The target is an anti-sigma-factor antagonist from Alphaproteobacteria.

Target sequence: MKYRFDERGDTLYVNVSDVLTFEDHEVFNPVIQEIEDGPAANVVVDLQELKTVDSAGIGLLLLANDRAKKKGKSFKISNLQGHVAVVAELFKFDQLVDVIN

Starting nanobody, numbered sequentially along the chain: EVQLVESGGGVVQPGGSLRLSCAASGFTFSDVNMYWYRQAAGIERELIASISSGGTTNYVDSVKGRFTISRDNSENTMYLQMNSLRAEDTGLYYCAKALRYWENHSDNYGRRPRVWGQGTLVTVSS

This is the structural model for those sequences.
């Protein structure tokens, strides 16, 4: 798993790329910490470059959403597409997280 | 060159108040989110508050309701108003900024680097 941050105005943009699976739970922690600690009111996680996700990876995205909401932040997923969209549909991800495309 | 200079620290009794300042230069202050950290003896720096370029604030639970972070973009200065001070608030207080853009690579899975000031000492003693 790879990630980038781009903080613009009151929005933290997080690009998550390559693969997001159960093996990434520790390497995903810095993403969670930036979401919780930063002052940006809005978080957008961009999945355009994410190739593969499993059920644990969906769980990590749901955790990020929960942590942002607990801080009163807006949380949105952008570019949910391809294989990732298929897996997300199995877990009804769009009913649990705001998705924009 | 980026510079962050903290001031306003001192010695104060429990229940007292202090106002810290962080003077910033070398970057466009109004575009950047800012942070206050503190460091007590024998532990690592801990986040206490942050403020967005637009004025949105975030606090850790231990300072909520006692500390107020603010900024004056026309003066390139961030502030921390500390009220109802306790002995556990004793420490070195740092202002910081994070890099606006940052990406990890194969051997660096961590948080965005912070740029730090020199710190200002706050001592709360009876």
């Amino acid at each position: 798993m790879k990630y980038r941050f781009d903080e613009r105005g009151d929005t933290l943009y997080v690009n998550v790329s390559d693969v997001l699976t159960f093996e990434d739970h520790e390497v995903f922690n810095p993403v969670i910490q930036e979401i919780e600690d930063g002052p940006a009111a809005n978080v957008v996680v961009d999945l355009q470059e994410l190739k593969t996700v499993d059920s644990a990876g969906i769980g990590l995205l749901l955790l990020a959403n929960d942590r942002a909401k607990k801080k009163g932040k807006s949380f949105k997923i952008s570019n949910l597409q391809g294989h990732v969209a298929v897996v997300a549909e199995l877990f009804k991800f769009d009913q649990l997280v705001d998705v924009i495309n | 060159e980026v510079q962050l200079v903290e001031s306003g620290g001192g010695v104060v009794q429990p229940g007292g108040s202090l106002r810290l300042s962080c003077a910033a230069s070398g970057f466009t202050f109004s575009d950047v989110n800012m942070y206050w950290y503190r460091q007590a003896a024998g532990i690592e720096r801990e986040l206490i508050a942050s403020i967005s370029s637009g004025g949105t604030t975030n606090y850790v639970d231990s300072v909520k309701g006692r500390f107020t972070i603010s900024r004056d973009n026309s003066e390139n200065t961030m502030y921390l108003q500390m009220n109802s001070l306790r002995a556990e608030d004793t420490g070195l207080y740092y202002c910081a900024k994070a890099l606006r853009y940052w990406e990890n690579h194969s051997d660096n899975y961590g948080r965005r680097p912070r740029v730090w000031g020199q710190g200002t000492l706050v001592t709360v003693s009876s």

Every structure and outcome here comes from computational prediction, and none has been measured in the laboratory.

## Mutant 1: R100V and N104G

R100V and N104G, both in CDR3, are evaluated together for their effect on binding, and the predicted call is favorable. Val100 keeps the backbone hydrogen bond to target Glu7. It gives up arginine's other contacts, including a salt bridge to target Asp6, but also removes a positive charge from beside target Arg8. Gly104 keeps only the backbone pairing with target Tyr3.

Elsewhere, binder Asn33, His105 and Ser106 gain contacts with target Gly9, Lys2 and Met1, respectively. Less repulsion and a more adaptable loop could each help, so neither substitution gets sole credit. This mutant becomes the template, the best design so far and the base for further substitutions.

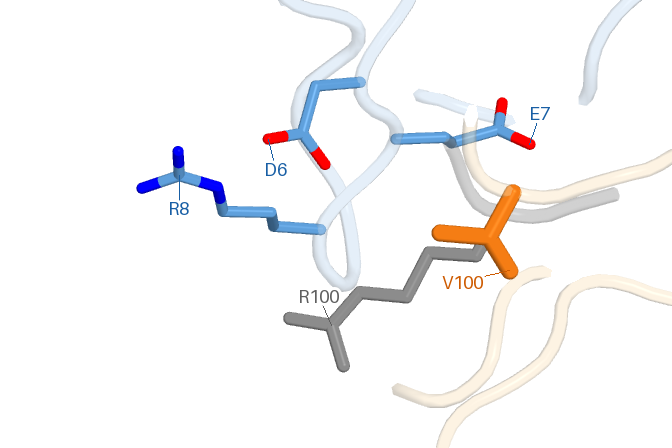
R100V beside target Asp6, Glu7 and Arg8, with the old side chain in gray, the new one in orange and target residues in blue. The close-ups each come from a single predicted structure, whose polar contacts are dashed; some don't hold up in repeat predictions, and the text doesn't count them.

## Mutant 2: N58H

Modeling suggests that, with N58H in CDR2, the binder gains affinity for the target. The template's Asn58 only grazes target Glu36 through Pro39, and histidine stays just as peripheral while also brushing target Lys71. Such faint contacts do not explain the gain. His58 joins the template.

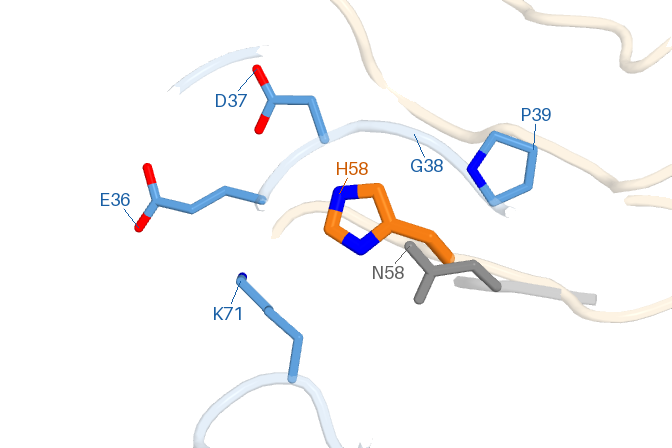
N58H near target Glu36, Asp37, Gly38, Pro39 and Lys71.

## Mutant 3: G104V

As far as predicted binding goes, G104V in CDR3 is strongly detrimental. Binder Gly104 pairs with the backbone of target Tyr3, a strand residue, whereas the valine mutant cannot be placed reliably on the target. A side chain that branches so near the backbone may crowd this pairing or restrict the loop's shape. The template keeps glycine.

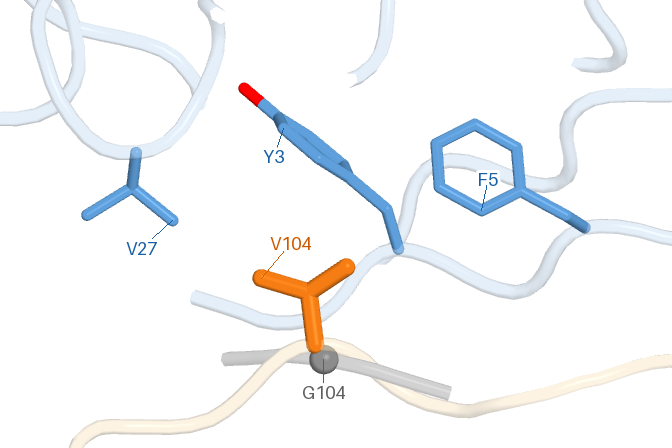
G104V with target Tyr3, Phe5 and Val27.

## Mutant 4: G104N and Y109N

The CDR3 pair G104N and Y109N is assessed for binding, and the computed verdict is unfavorable. Asn104 preserves the backbone pairing with target Tyr3 and adds hydrogen bonding and packing there, but binder His105 and Ser106 lose hold of target Lys2 and Met1. Binder Tyr109 lies across target Tyr3, Glu26, Val27 and Pro30, while the smaller Asn109 reaches only Val27.

Either the lost aromatic cover or the looser grip on the target's N-terminus could be responsible. Neither substitution is kept.

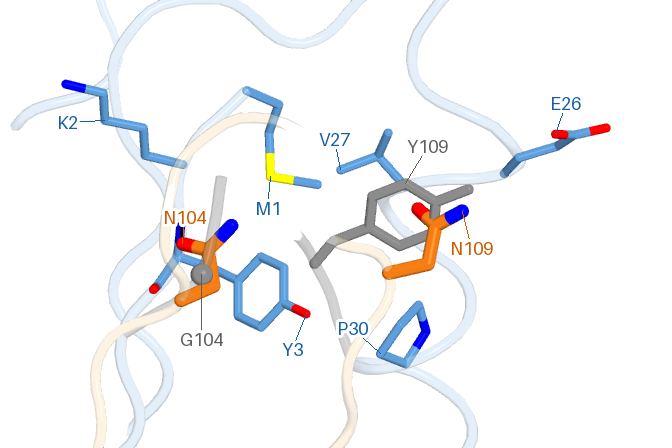
Y109N and G104N with target Met1, Lys2, Tyr3, Glu26, Val27 and Pro30.

## Mutant 5: Y35L and G104Q

With Y35L in CDR1 and G104Q in CDR3, modeling suggests a large loss of affinity. In the template, Tyr35 rests against target Pro39 and Gly104 pairs with target Tyr3; the mutant has no dependable binding mode. Leucine lacks the flat ring that suits a proline, and glutamine adds bulk where valine also fares badly, but their effects cannot be separated. The template stands.

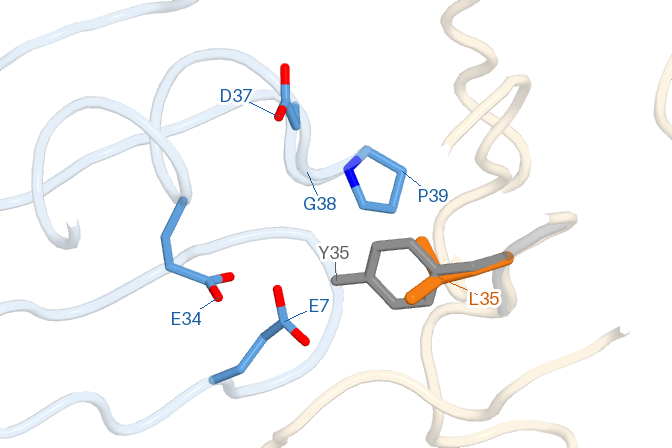
Y35L, laid onto the earlier design's pose, with target Glu7, Glu34, Asp37, Gly38 and Pro39.

## Mutant 6: R114E

For binding to the target, R114E in CDR3 is predicted to be highly detrimental. Binder Arg114 forms a salt bridge with Glu34 on a target helix, and reversing the charge leaves the complex uncertain. Glutamate probably replaces attraction with repulsion at this acidic surface. Arg114 stays.

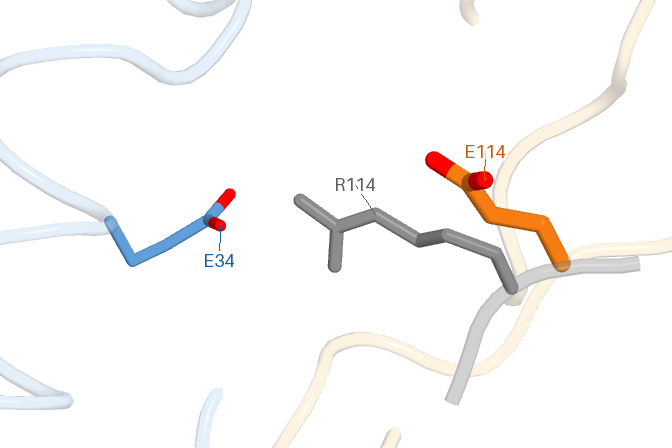
R114E beside target Glu34.

## Mutant 7: W102F

W102F in CDR3 is evaluated for its effect on binding, and the prediction is unfavorable. Binder Trp102 pairs with the backbone of target Phe5 and packs against that residue. Phenylalanine does both and also touches target Tyr3, so the contacts alone do not account for the decline. The larger indole may cover the surface better, and the template retains it.

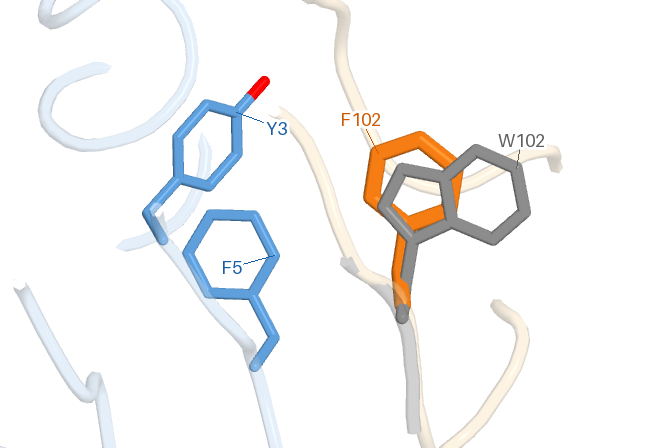
W102F with target Tyr3 and Phe5.

## Mutant 8: S50Y

Modeling indicates that the binder loses affinity upon S50Y in CDR2. Binder Ser50 hydrogen-bonds to the backbone of target Asp37 and sits against Pro39. Tyrosine bonds to the backbone of target Gly38 instead and packs against Gly38 and Pro39, while binder Ser52 loses its own contact with that proline. The ring seems to disturb a close fit around this target loop, and it is not carried forward.

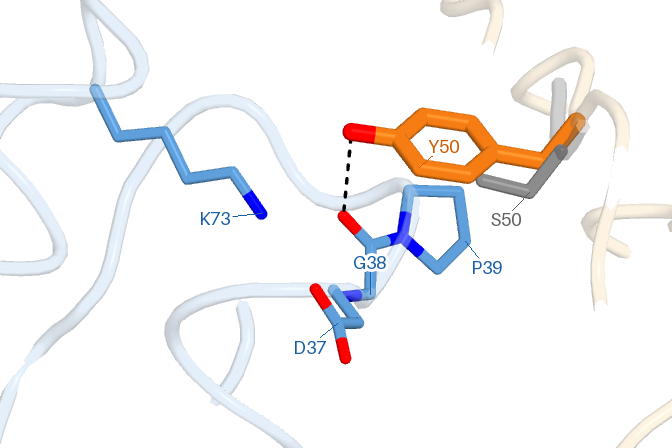
S50Y with target Asp37, Gly38, Pro39 and Lys73.

## Mutant 9: S50Q and S106K

In terms of expected binding, S50Q in CDR2 with S106K in CDR3 is severely detrimental. The template's Ser50 contacts target Asp37 and Pro39, and its Ser106 hydrogen-bonds to the backbone of target Met1. No trustworthy complex emerges once both are replaced. Glutamine may be too long for its site, and lysine may be repelled near target Lys2, but neither is tested alone. Both serines remain.

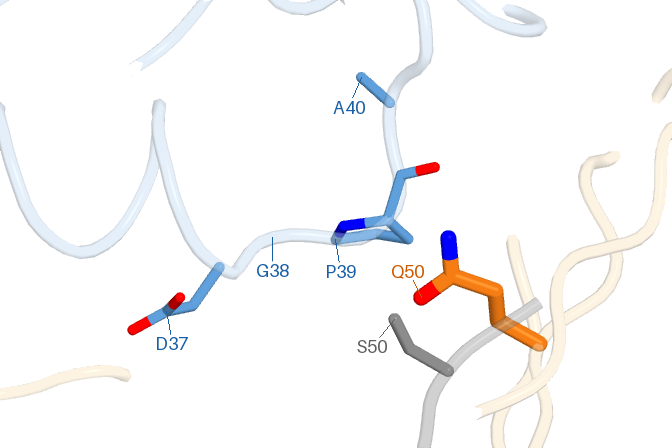
S50Q with target Asp37, Gly38, Pro39 and Ala40.

## Mutant 10: E103Y

E103Y in CDR3 is examined for its effect on binding, and the computed call is strongly unfavorable. Binder Glu103 lies against target Arg4, while the tyrosine mutant finds no well-defined position. Although no salt bridge is modeled, glutamate may complement the arginine's charge in a way a bulky neutral ring cannot. The template is unchanged.

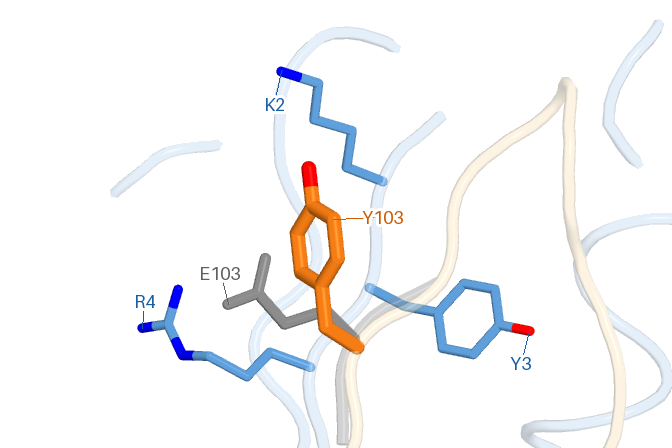
E103Y beside target Lys2, Tyr3 and Arg4.

## Mutant 11: E103F

Modeling suggests that E103F costs the binder much of its affinity. With phenylalanine replacing the glutamate that meets target Arg4, the complex is again unresolved. This argues against tyrosine's hydroxyl being the problem and points to the ring, the lost charge or both. Glu103 is retained.

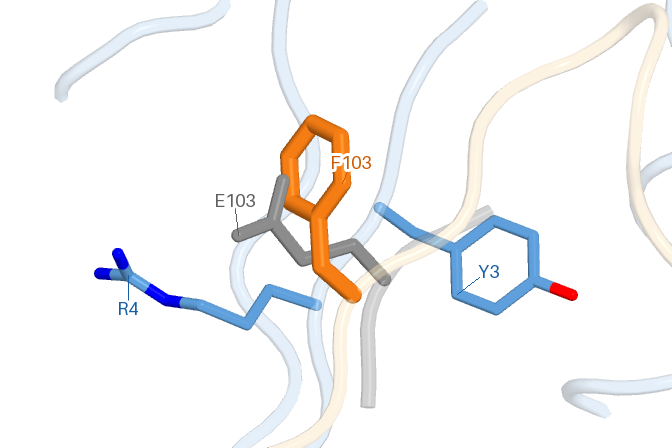
E103F beside target Tyr3 and Arg4.

## Mutant 12: R114P

As far as modeled binding goes, R114P is very detrimental. Proline cannot reproduce arginine's salt bridge to target Glu34, and the mutant's placement is unreliable. A negative charge is therefore not required for a large loss at this position, though proline may also distort the base of CDR3. The template keeps arginine.

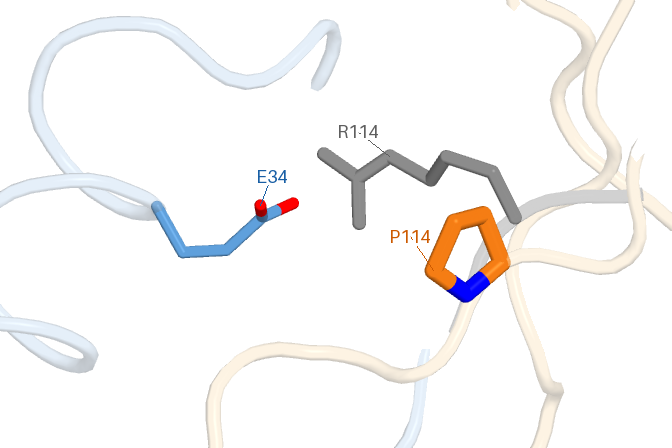
R114P near target Glu34.

## Mutant 13: G110Q

G110Q in CDR3 is assessed for binding, and the predicted result is unfavorable. The binder's backbone at this position hydrogen-bonds to target Tyr3 both before and after. The losses fall on its neighbors: Tyr109 no longer packs against target Glu26, nor Arg111 against target Glu34. An added side chain plausibly nudges this stretch away from the helical surface. Gly110 stays.

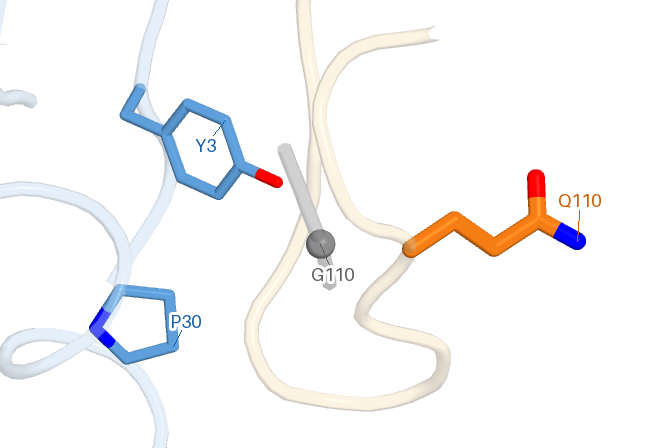
G110Q with target Tyr3 and Pro30.

## Mutant 14: S53A

Upon S53A in CDR2, the binder's modeled affinity falls sharply. Binder Ser53 makes only glancing contact with target Gly9, and alanine has no consistent target contact. Binder Asn33 also loses its hydrogen bond to the Gly9 backbone. The hydroxyl may help organize the binder's loops, but these small changes do not explain so large a drop. The substitution is dropped.

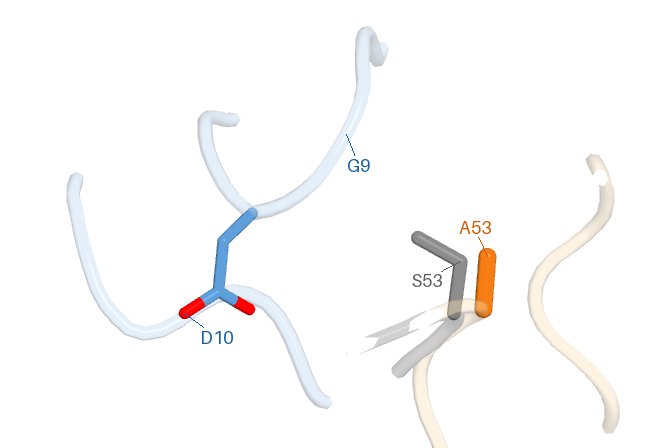
S53A near target Gly9 and Asp10.

## Mutant 15: G104R

For target binding, G104R is computed to be strongly detrimental. Glycine's backbone pairing with target Tyr3 gives way to a complex too uncertain to interpret. Arginine brings positive charge near target Lys2, but neutral valine also does very poorly, so limited room or a need for glycine's flexibility is the more general inference. The template holds.

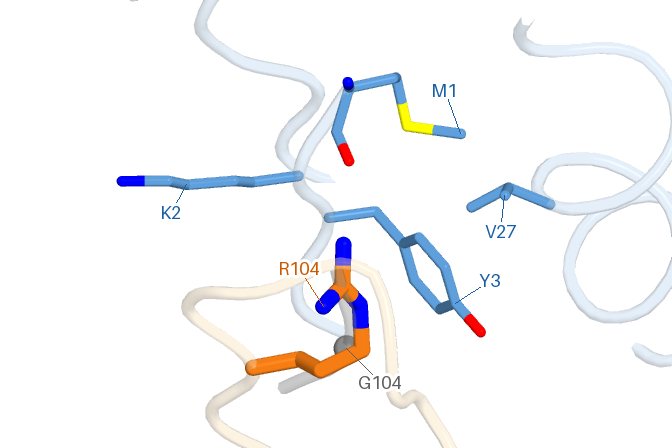
G104R with target Met1, Lys2, Tyr3 and Val27.

## Mutant 16: R111N

R111N in CDR3 is evaluated for its effect on binding, and the prediction is highly unfavorable. Binder Arg111 stretches along target Pro30, Gln33, Glu34 and Asp37, bonding to the Gln33 backbone and forming salt bridges with the acidic residues. The mutant yields no credible arrangement, probably because short, neutral asparagine supplies neither the reach nor the charge. Arg111 is kept.

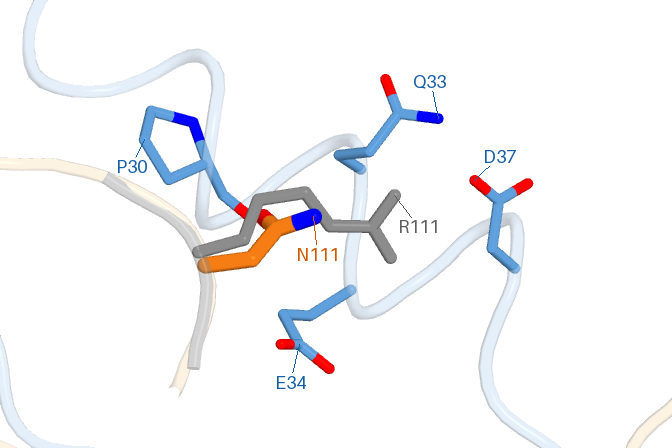
R111N with target Pro30, Gln33, Glu34 and Asp37.

## Mutant 17: E103W and R114N

Modeling suggests that, with E103W and R114N together, the binder loses a great deal of affinity. The pair removes the glutamate lying against target Arg4 and the arginine bridging to target Glu34, and no reliable complex results. Both positions are sensitive to other single substitutions, so either change could be enough. Neither enters the template.

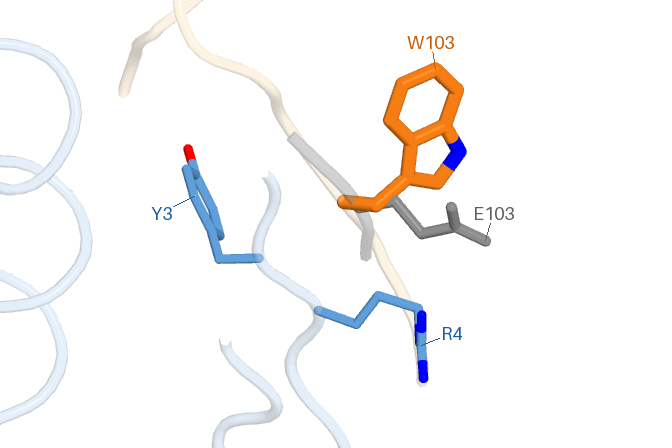
E103W beside target Tyr3 and Arg4.

## Mutant 18: H105S

As far as predicted binding goes, H105S in CDR3 is beneficial. Histidine and serine both rest against target Lys2, so the contacts offer no clear reason. A small polar side chain may simply sit more easily beside the lysine while the neighboring binder residues pair with the target's backbone. Ser105 is carried forward.

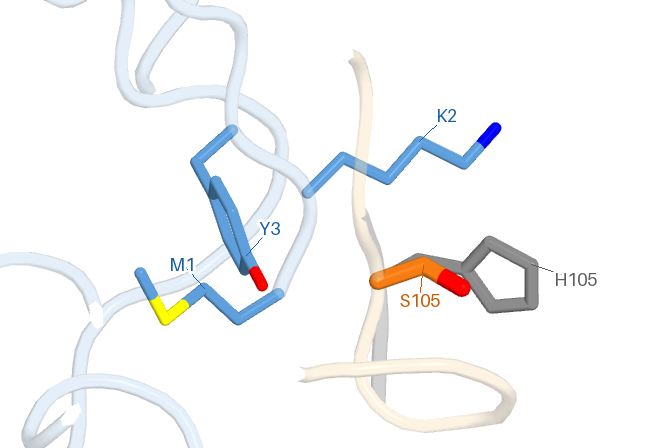
H105S with target Met1, Lys2 and Tyr3.

## The resulting design

Mutant 18 is the best of the series. It carries N58H, R100V, N104G and H105S, ranks far above the starting nanobody in predicted binding, and has a confidently modeled interface.

Final sequence: EVQLVESGGGVVQPGGSLRLSCAASGFTFSDVNMYWYRQAAGIERELIASISSGGTTHYVDSVKGRFTISRDNSENTMYLQMNSLRAEDTGLYYCAKALVYWEGSSDNYGRRPRVWGQGTLVTVSS

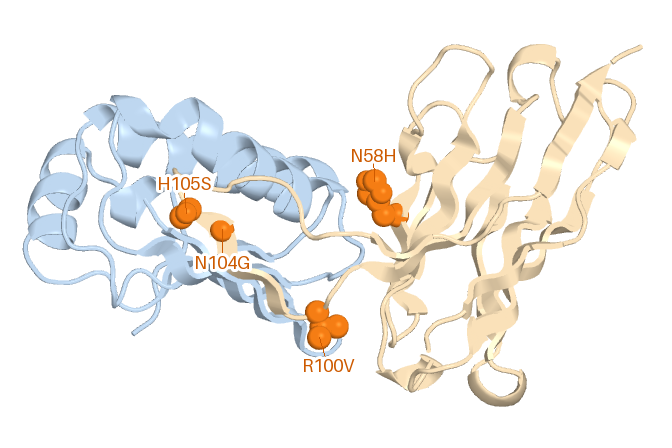
The whole final complex, with the target in pale blue, the binder in pale orange and side chains that differ from the start as orange spheres.

## What this target wants from a binder

The predictions favor a CDR3 that runs along the target's N-terminal strand, backbone to backbone: binder Val100, Trp102, Gly104 and Ser106 pair with target Glu7, Phe5, Tyr3 and Met1, respectively. Along this stretch they prefer tryptophan to phenylalanine at 102, glutamate to aromatics at 103, glycine at 104 and serine to histidine at 105. Support for Val100 and Ser106 comes only from paired substitutions.

Against the target's acidic helix, they favor long, positive side chains. Binder Arg111 bridges to target Glu34 and Asp37, and Arg114 to Glu34. Binder Arg112 bridges to target Glu7 and Glu34 but is never varied. Nearby, glycine is preferred at binder position 110, and Tyr109 supplies broad packing, though its contribution is not isolated.

Around the target's loops, the models favor small hydroxyl side chains at binder positions 50 and 53, and they place binder Tyr35 against target Pro39. They also prefer histidine to asparagine at 58. Positions 53 and 58 show that a residue can matter with very little direct contact.

The predictions argue against adding bulk at binder positions 50, 104 or 110, putting an aromatic ring at 103, removing the hydroxyl at 53, or giving up the arginines at 111 and 114.